# Varying a minibinder against HypA

The target is HypA from Methanobrevibacter, a maturation factor that helps deliver nickel to hydrogenases. The site is a mostly helical surface where phenylalanines and methionines lie among polar and acidic side chains.

Target sequence: MHEFAMAQGIFSTVYDTAEANDAIEVTEVVIEIGRLAMLNPEQLKFMLGVMFEGEELTKNAKMIIDTIDVDIKCHNGGFEGVGDIDDSDHYAPMILCPKCESHRVEVINGKDITVRSISIEKEDDESEE

Starting binder, 79 residues: PSREDMIRTYRMIIAFLQRLLEMAQDPGLRRQVRQAIERFQRIDENRVTMRDLDVMEARLMQLFPMVFQDVAEAAAANQ

Co-folded model of the target and the binder:
Amino acid sequence: MHEFAMAQGIFSTVYDTAEANDAIEVTEVVIEIGRLAMLNPEQLKFMLGVMFEGEELTKNAKMIIDTIDVDIKCHNGGFEGVGDIDDSDHYAPMILCPKCESHRVEVINGKDITVRSISIEKEDDESEE
Amino acid sequence: PSREDMIRTYRMIIAFLQRLLEMAQDPGLRRQVRQAIERFQRIDENRVTMRDLDVMEARLMQLFPMVFQDVAEAAAANQ
Repeated sequence: MHEFAMAQGIFSTVYDTAEANDAIEVTEVVIEIGRLAMLNPEQLKFMLGVMFEGEELTKNAKMIIDTIDVDIKCHNGGFEGVGDIDDSDHYAPMILCPKCESHRVEVINGKDITVRSISIEKEDDESEE
Repeated sequence: PSREDMIRTYRMIIAFLQRLLEMAQDPGLRRQVRQAIERFQRIDENRVTMRDLDVMEARLMQLFPMVFQDVAEAAAANQ
């Protein structure tokens, strides 16, 4: 299942990043879901929730899931920015350039799920006054 | 993967199945999830093999969409 493997990757990124920064606790994780990721946010939240609860480092983390727009580069007119989503077909959404309505666009961002930020607590640095 | 990694994966799959059981509404589906938990809990986590983990993950991935579909249908029926 693609969602399960993606959730494992996201969890590993959060855990490894927090450890590398000497965190004693992860307090908040913000996850961005691209509108073209074709994933159920509730399923992802469920999977990550179970994974977070399984580790002391992450068990109390607040998880925030934000949906993000699709960033495009238009190969017709050179526009770069937020593309227009034509989702008249629920199962096959399409992305258009907002300037010329061309389908000749490259998706730069918004088709994946990413970790936007990780908030942590660390032990106080005793070398400071 | 280390022995510690295998044990962690085993425990994670059990935790997933336990959460799916909490969600499932259909009695037949609940029975299937419960049976999977009971089957896999008979495995000694200190002796779990990669083959065991592959079987467990495959069953989890089979049950996962069934439970989410069950929850969605139950929610729609209550509208």

The binder uses its first and third helices. From helix 1, M12, F16, R19, L20 and M23 together cover the target's F4, F46, M47, V50 and M51, while R8 and R19 form salt bridges with target E55 and E53, respectively. From helix 3, E57, L60, M61, F64 and F68 lie across target M1, F4, Q43, F46 and M47.

Every structure and every shift in binding here is computed rather than measured. Each step alters the working design, meaning the best so far, and is compared with it.

## Step 1: A15Q

Introduce A15Q and you get essentially no shift in predicted binding. The helix 1 alanine only grazes target V50, whereas glutamine rests against it. Elsewhere, binder M12 reaches target Q8, but binder R8 loses its salt bridge to E55. These differences may cancel, or may each matter little. The starting sequence remains the working design.

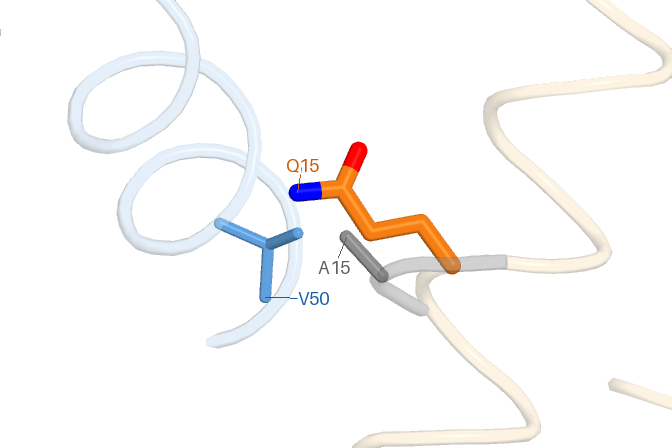
A15Q beside target V50, with the old side chain in gray, the new one in orange and the target residue in blue. Only one of the repeated predictions is pictured each time, with dashes for its possible hydrogen bonds; the text goes by what most predictions agree on, which may be fewer bonds.

## Step 2: M12Q

The M12Q variant is predicted to bind the target better. On helix 1, methionine leans on target M51; glutamine instead hydrogen-bonds to target Q8. Binder I13 also picks up target F4, and binder M61 picks up M47. An amide can both donate and accept hydrogen bonds, which plausibly makes it a good partner for the target's glutamine. M12Q is carried forward.

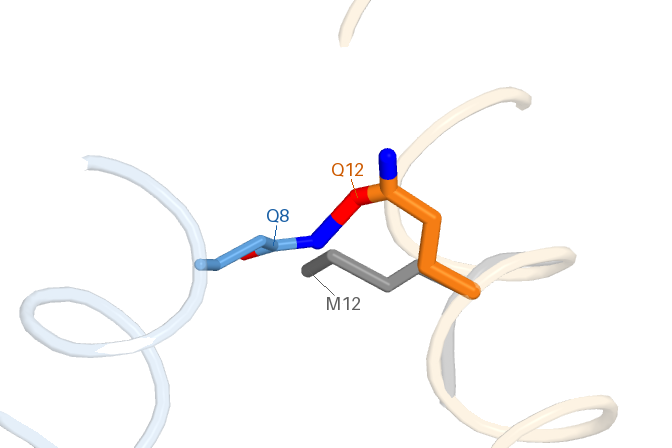
M12Q with target Q8, the old binder superimposed on the new pose.

## Step 3: Q12L

In the model, Q12L makes the binder less sticky toward the target. Leucine meets target F4 and M51 but cannot keep the hydrogen bond to Q8, and binder L60 and M61 let go of target F4 and M47, respectively. With both methionine and leucine behind glutamine, this position seems to reward polar pairing over hydrophobic contact alone. Q12 stays.

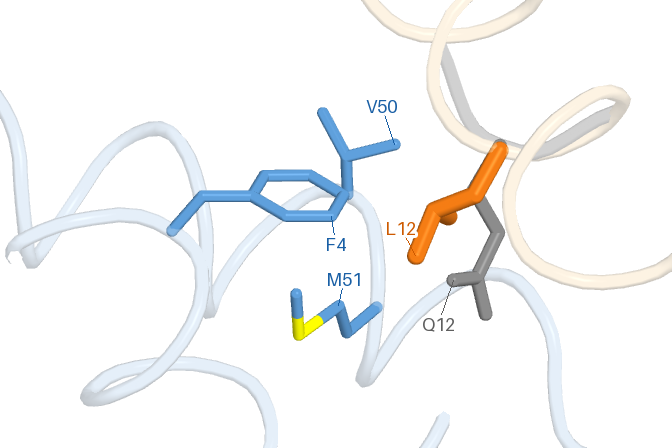
Q12L with target F4, V50 and M51, the old binder overlaid on the new pose.

## Step 4: T9N

Given T9N, the binder is expected to hold the target less strongly. The helix 1 threonine just brushes target Q8, while asparagine makes a hydrogen bond to it. That looks like a gain, so the contacts do not explain the result, and an added hydrogen bond is evidently no guarantee. The working design keeps T9.

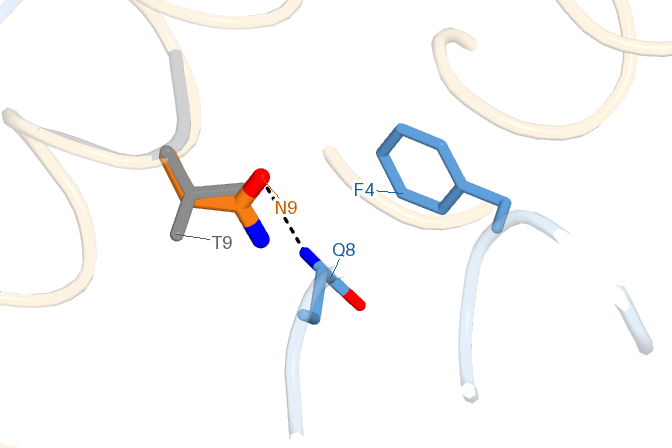
T9N near target F4 and Q8, with the old binder fitted to the new pose.

## Step 5: M61H

The modelled interface with M61H is worse than the working design's. In the current pose, this helix 3 methionine sits against target E3 and M47. Histidine loses both and only skims target M1. A rigid, more polar ring probably cannot follow the surface as a flexible thioether chain does, and the change is dropped.

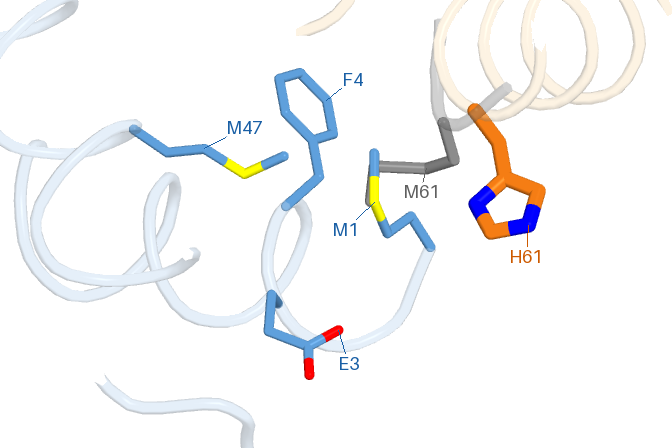
M61H among target M1, E3, F4 and M47.

## Step 6: R19E

With R19E in place, predicted binding is weaker than for the working design. The helix 1 arginine currently lies along target V50 and G54; glutamate lies against F46 and V50. Binder Q12 trades its hydrogen bond to target Q8 for contact with M51, and binder F68 leaves target Q43. A negative charge may be unwelcome near target E53, the arginine's partner in the starting design. R19 is retained.

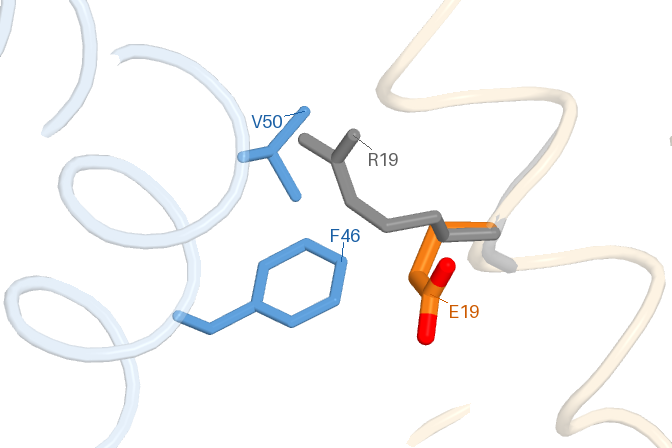
R19E with target F46 and V50, the old binder superimposed on the new pose.

## Step 7: R19L

Introduce R19L and the result is a large decline in predicted binding. Where arginine contacts target V50 and G54, the leucine variant cannot be placed reliably on the target, so there are no new contacts to interpret. Since a neutral replacement also fares badly, repulsion alone cannot account for this position; arginine's reach and positive charge may both count. R19 again stays.

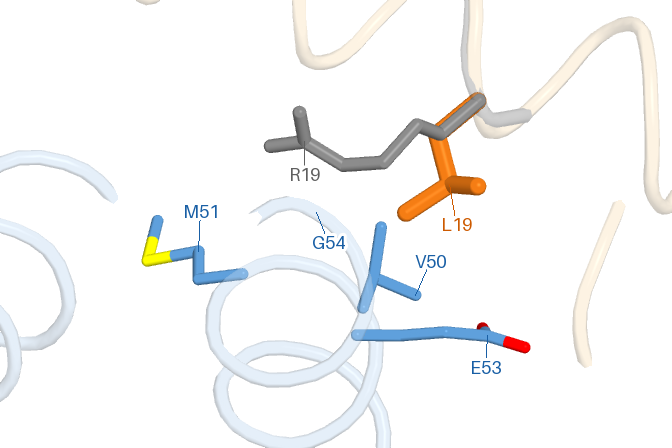
R19L with target V50, M51, E53 and G54, the variant overlaid on the earlier design's pose.

## Step 8: E57M

The E57M variant is computed to bind the target worse. Both side chains touch target F4 from helix 3, so the more hydrophobic one finds no new partner. The losses lie elsewhere: binder Q12 gives up its hydrogen bond to target Q8, and binder I13 and M61 part from target F4 and M47, respectively. Glutamate may help maintain how the two helices sit on the site. It is kept.

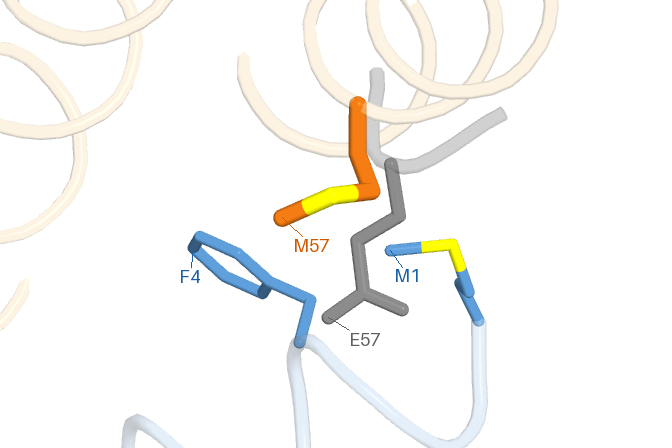
E57M next to target M1 and F4.

## Step 9: M61I

M61I leaves the modelled binder less sticky toward the target. Isoleucine contacts target M1 in place of methionine's E3 and M47, and binder Q12 again exchanges its bond to target Q8 for contact with M51. Hydrophobicity alone therefore seems insufficient. Neither isoleucine nor histidine reaches M47, which suggests that the long, unbranched shape matters. M61 remains.

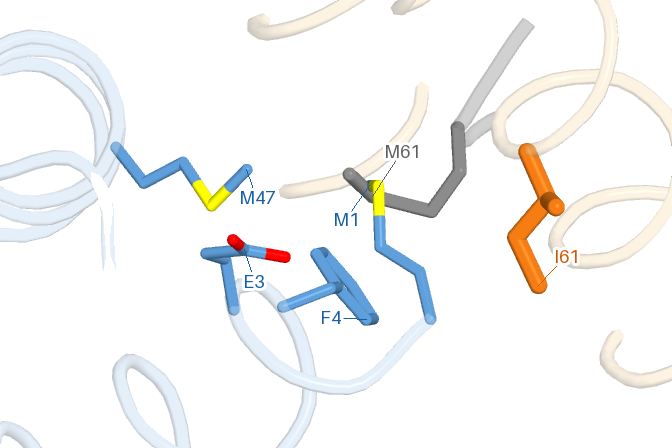
M61I with target M1, E3, F4 and M47.

## Step 10: E4R+F16S

If the binder takes E4R+F16S, it is predicted to bind far more strongly. Both changes are on helix 1. Binder E4 has no consistent target contact, and the new arginine only grazes target Y15. Binder F16 presses against target F4, M47, V50 and M51, whereas serine lightly touches F4, F46 and V50. Meanwhile binder R8 gains target F11, binder Q12 gains M51, and binder F68 loses Q43.

Removing a bulky ring may let the helix settle better, and replacing an acid with a base may suit this acidic target. Neither change is tested alone, so the credit belongs to the pair, and both are carried forward.

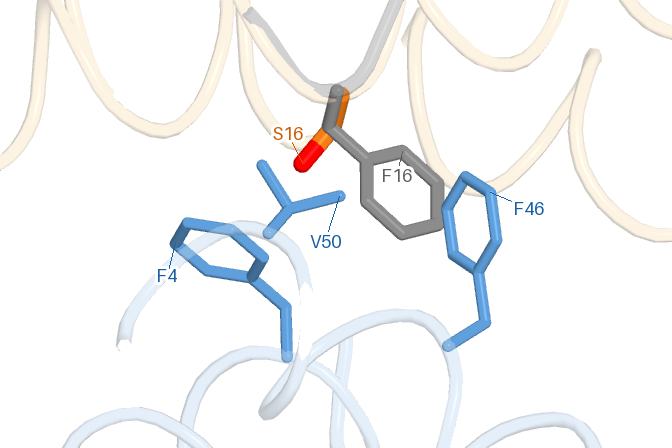
F16S with target F4, F46 and V50, the old binder fitted to the new pose.

## Step 11: F64V

The predicted interface with F64V is better than the working design's. On helix 3, phenylalanine contacts target Q43 and F46, and valine keeps only Q43. Over on helix 1, however, binder T9 now meets target F4. The smaller side chain perhaps allows a closer overall fit that is worth more than the lost aromatic contact. F64V joins the working design.

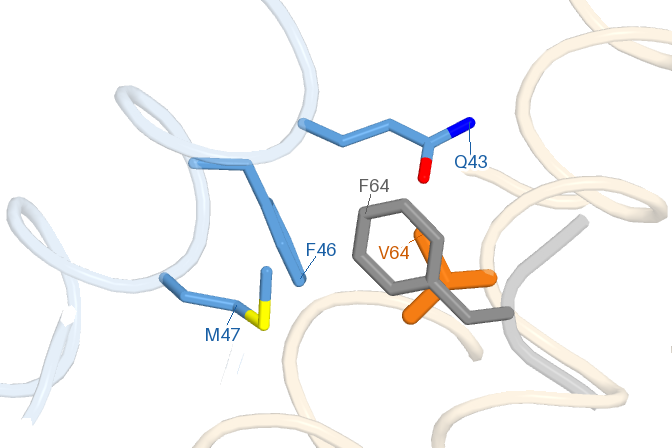
F64V beside target Q43, F46 and M47.

## Step 12: A15R+L20A

With A15R+L20A in place, computed binding is about the same as for the working design. On helix 1, the arginine brushes target V50 and G54, where alanine brushes only V50, and shortening L20 leaves just a glancing contact with target F46. On helix 3, binder V64 gains F46 and binder P65 gains target Q43, which may compensate. Neither change is kept.

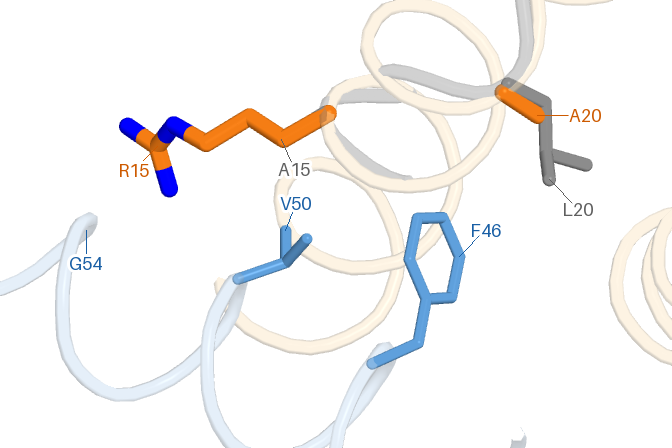
A15R+L20A with target F46, V50 and G54.

## Step 13: A15R

Introduce A15R alone and you get no appreciable shift in predicted binding. Arginine settles against target G54 instead of alanine's faint contact with V50. Together with the earlier glutamine, this suggests a tolerant position at the rim of the interface. It also implies that L20A costs little, at least alongside this arginine. A15 stays.

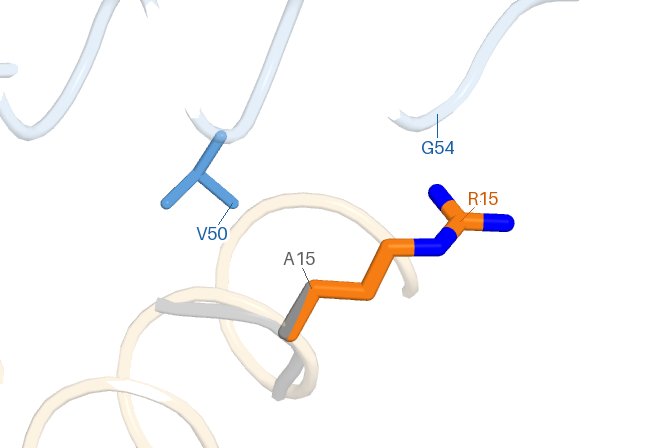
A15R near target V50 and G54.

## Step 14: R8A

The R8A variant is expected to bind about as well as the working design. The helix 1 arginine lies against target F11 and forms a salt bridge with E55, while alanine makes no lasting contact. The contacts alone would suggest a loss. One possibility is that this salt bridge scarcely repays the cost of shedding water and ordering a long side chain. The working design is unchanged.

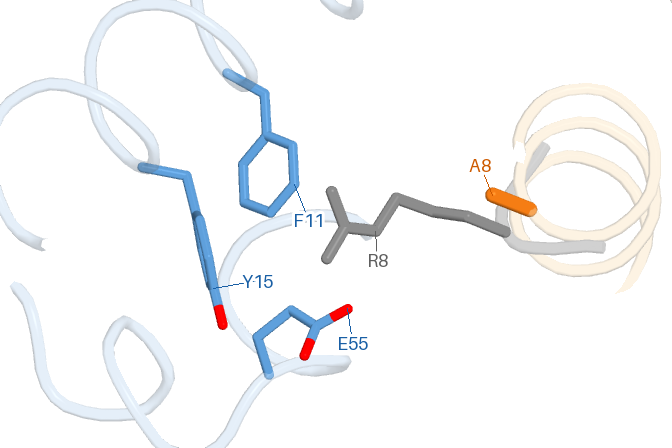
R8A with target F11, Y15 and E55.

## Step 15: R8M

By the model's account, R8M leaves the binder about as sticky as before. Methionine keeps much of arginine's length, but it cannot form the salt bridge and only skirts target F11 and E55. Charged, small and hydrophobic side chains all fare alike, so binder position 8 appears to contribute little on balance. R8 is left in place.

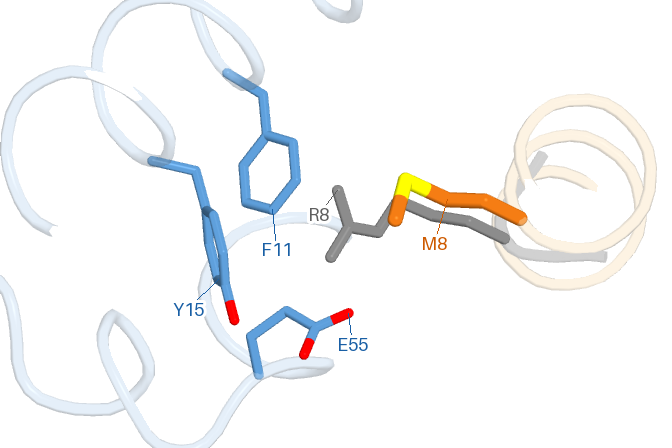
R8M alongside target F11, Y15 and E55.

## Step 16: I13W

If the binder carries I13W, it is predicted to bind far less strongly. The helix 1 isoleucine contacts target F4, and tryptophan spreads across F4, Q8 and M51. But binder T9 loses target F4, and binder M61 loses M47. The large indole probably acts as a wedge, making its own contacts at the expense of the fit on both helices. I13 is retained.

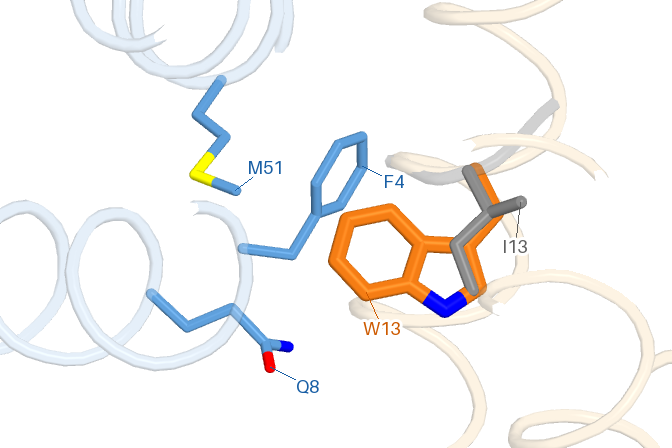
I13W among target F4, Q8 and M51.

## Step 17: T9I

The modelled interface with T9I is roughly equal to the working design's. By now the helix 1 threonine both touches target F4 and hydrogen-bonds to Q8; isoleucine touches both without the hydrogen bond. Threonine and isoleucine branch at the beta carbon and asparagine does not, so shape may matter more than polarity here, although T9N is tested in an earlier background. T9 stays.

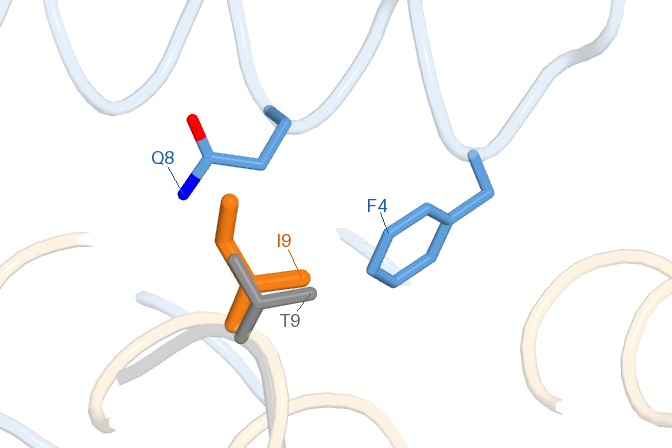
T9I beside target F4 and Q8.

## The best design and what HypA asks of a binder

The best design is the one from step 11, E4R+M12Q+F16S+F64V. It is predicted to bind far better than the start, and its interface is modelled with confidence.

Final sequence: PSRRDMIRTYRQIIASLQRLLEMAQDPGLRRQVRQAIERFQRIDENRVTMRDLDVMEARLMQLVPMVFQDVAEAAAANQ

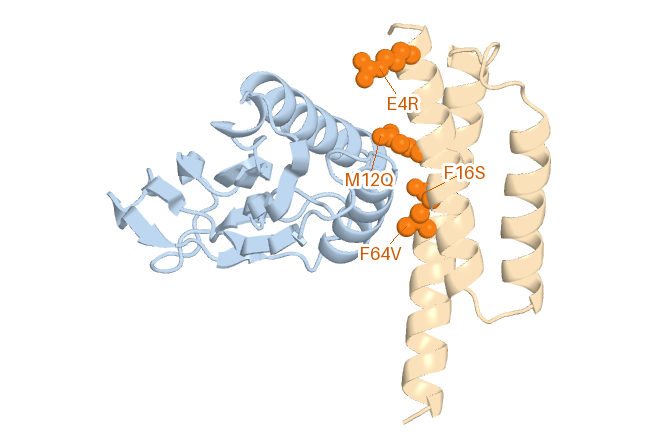
The final complex, with the target in pale blue, the binder in pale orange and the side chains that differ from the start as orange spheres.

The modelled interface is organized around two target phenylalanines. Binder T9, I13, E57, L60 and M61 gather around F4, while binder R19, L20, M23 and F68 cover F46. Binder V64 and F68 extend the contact to target Q43.

On helix 1, the predictions favor glutamine at 12, hydrogen-bonded to target Q8, and arginine at 19, lying across target F46 and V50 to pair with E53. They also favor isoleucine over tryptophan at 13, apparently a beta-branched residue at 9, and serine at 16 together with arginine at 4. On helix 3, they favor glutamate at 57, a flexible methionine at 61 that reaches target M47, and a compact valine at 64. Binder positions 8 and 15 tolerate each replacement tried.

The changes to avoid, according to these predictions, are removing the arginine at 19, making 12 or 57 hydrophobic, putting asparagine at 9, and placing a ring or branch at 61 or a bulky aromatic at 13. Overall, they seem to favor side chains that let both helices sit well over those that simply touch more of the target.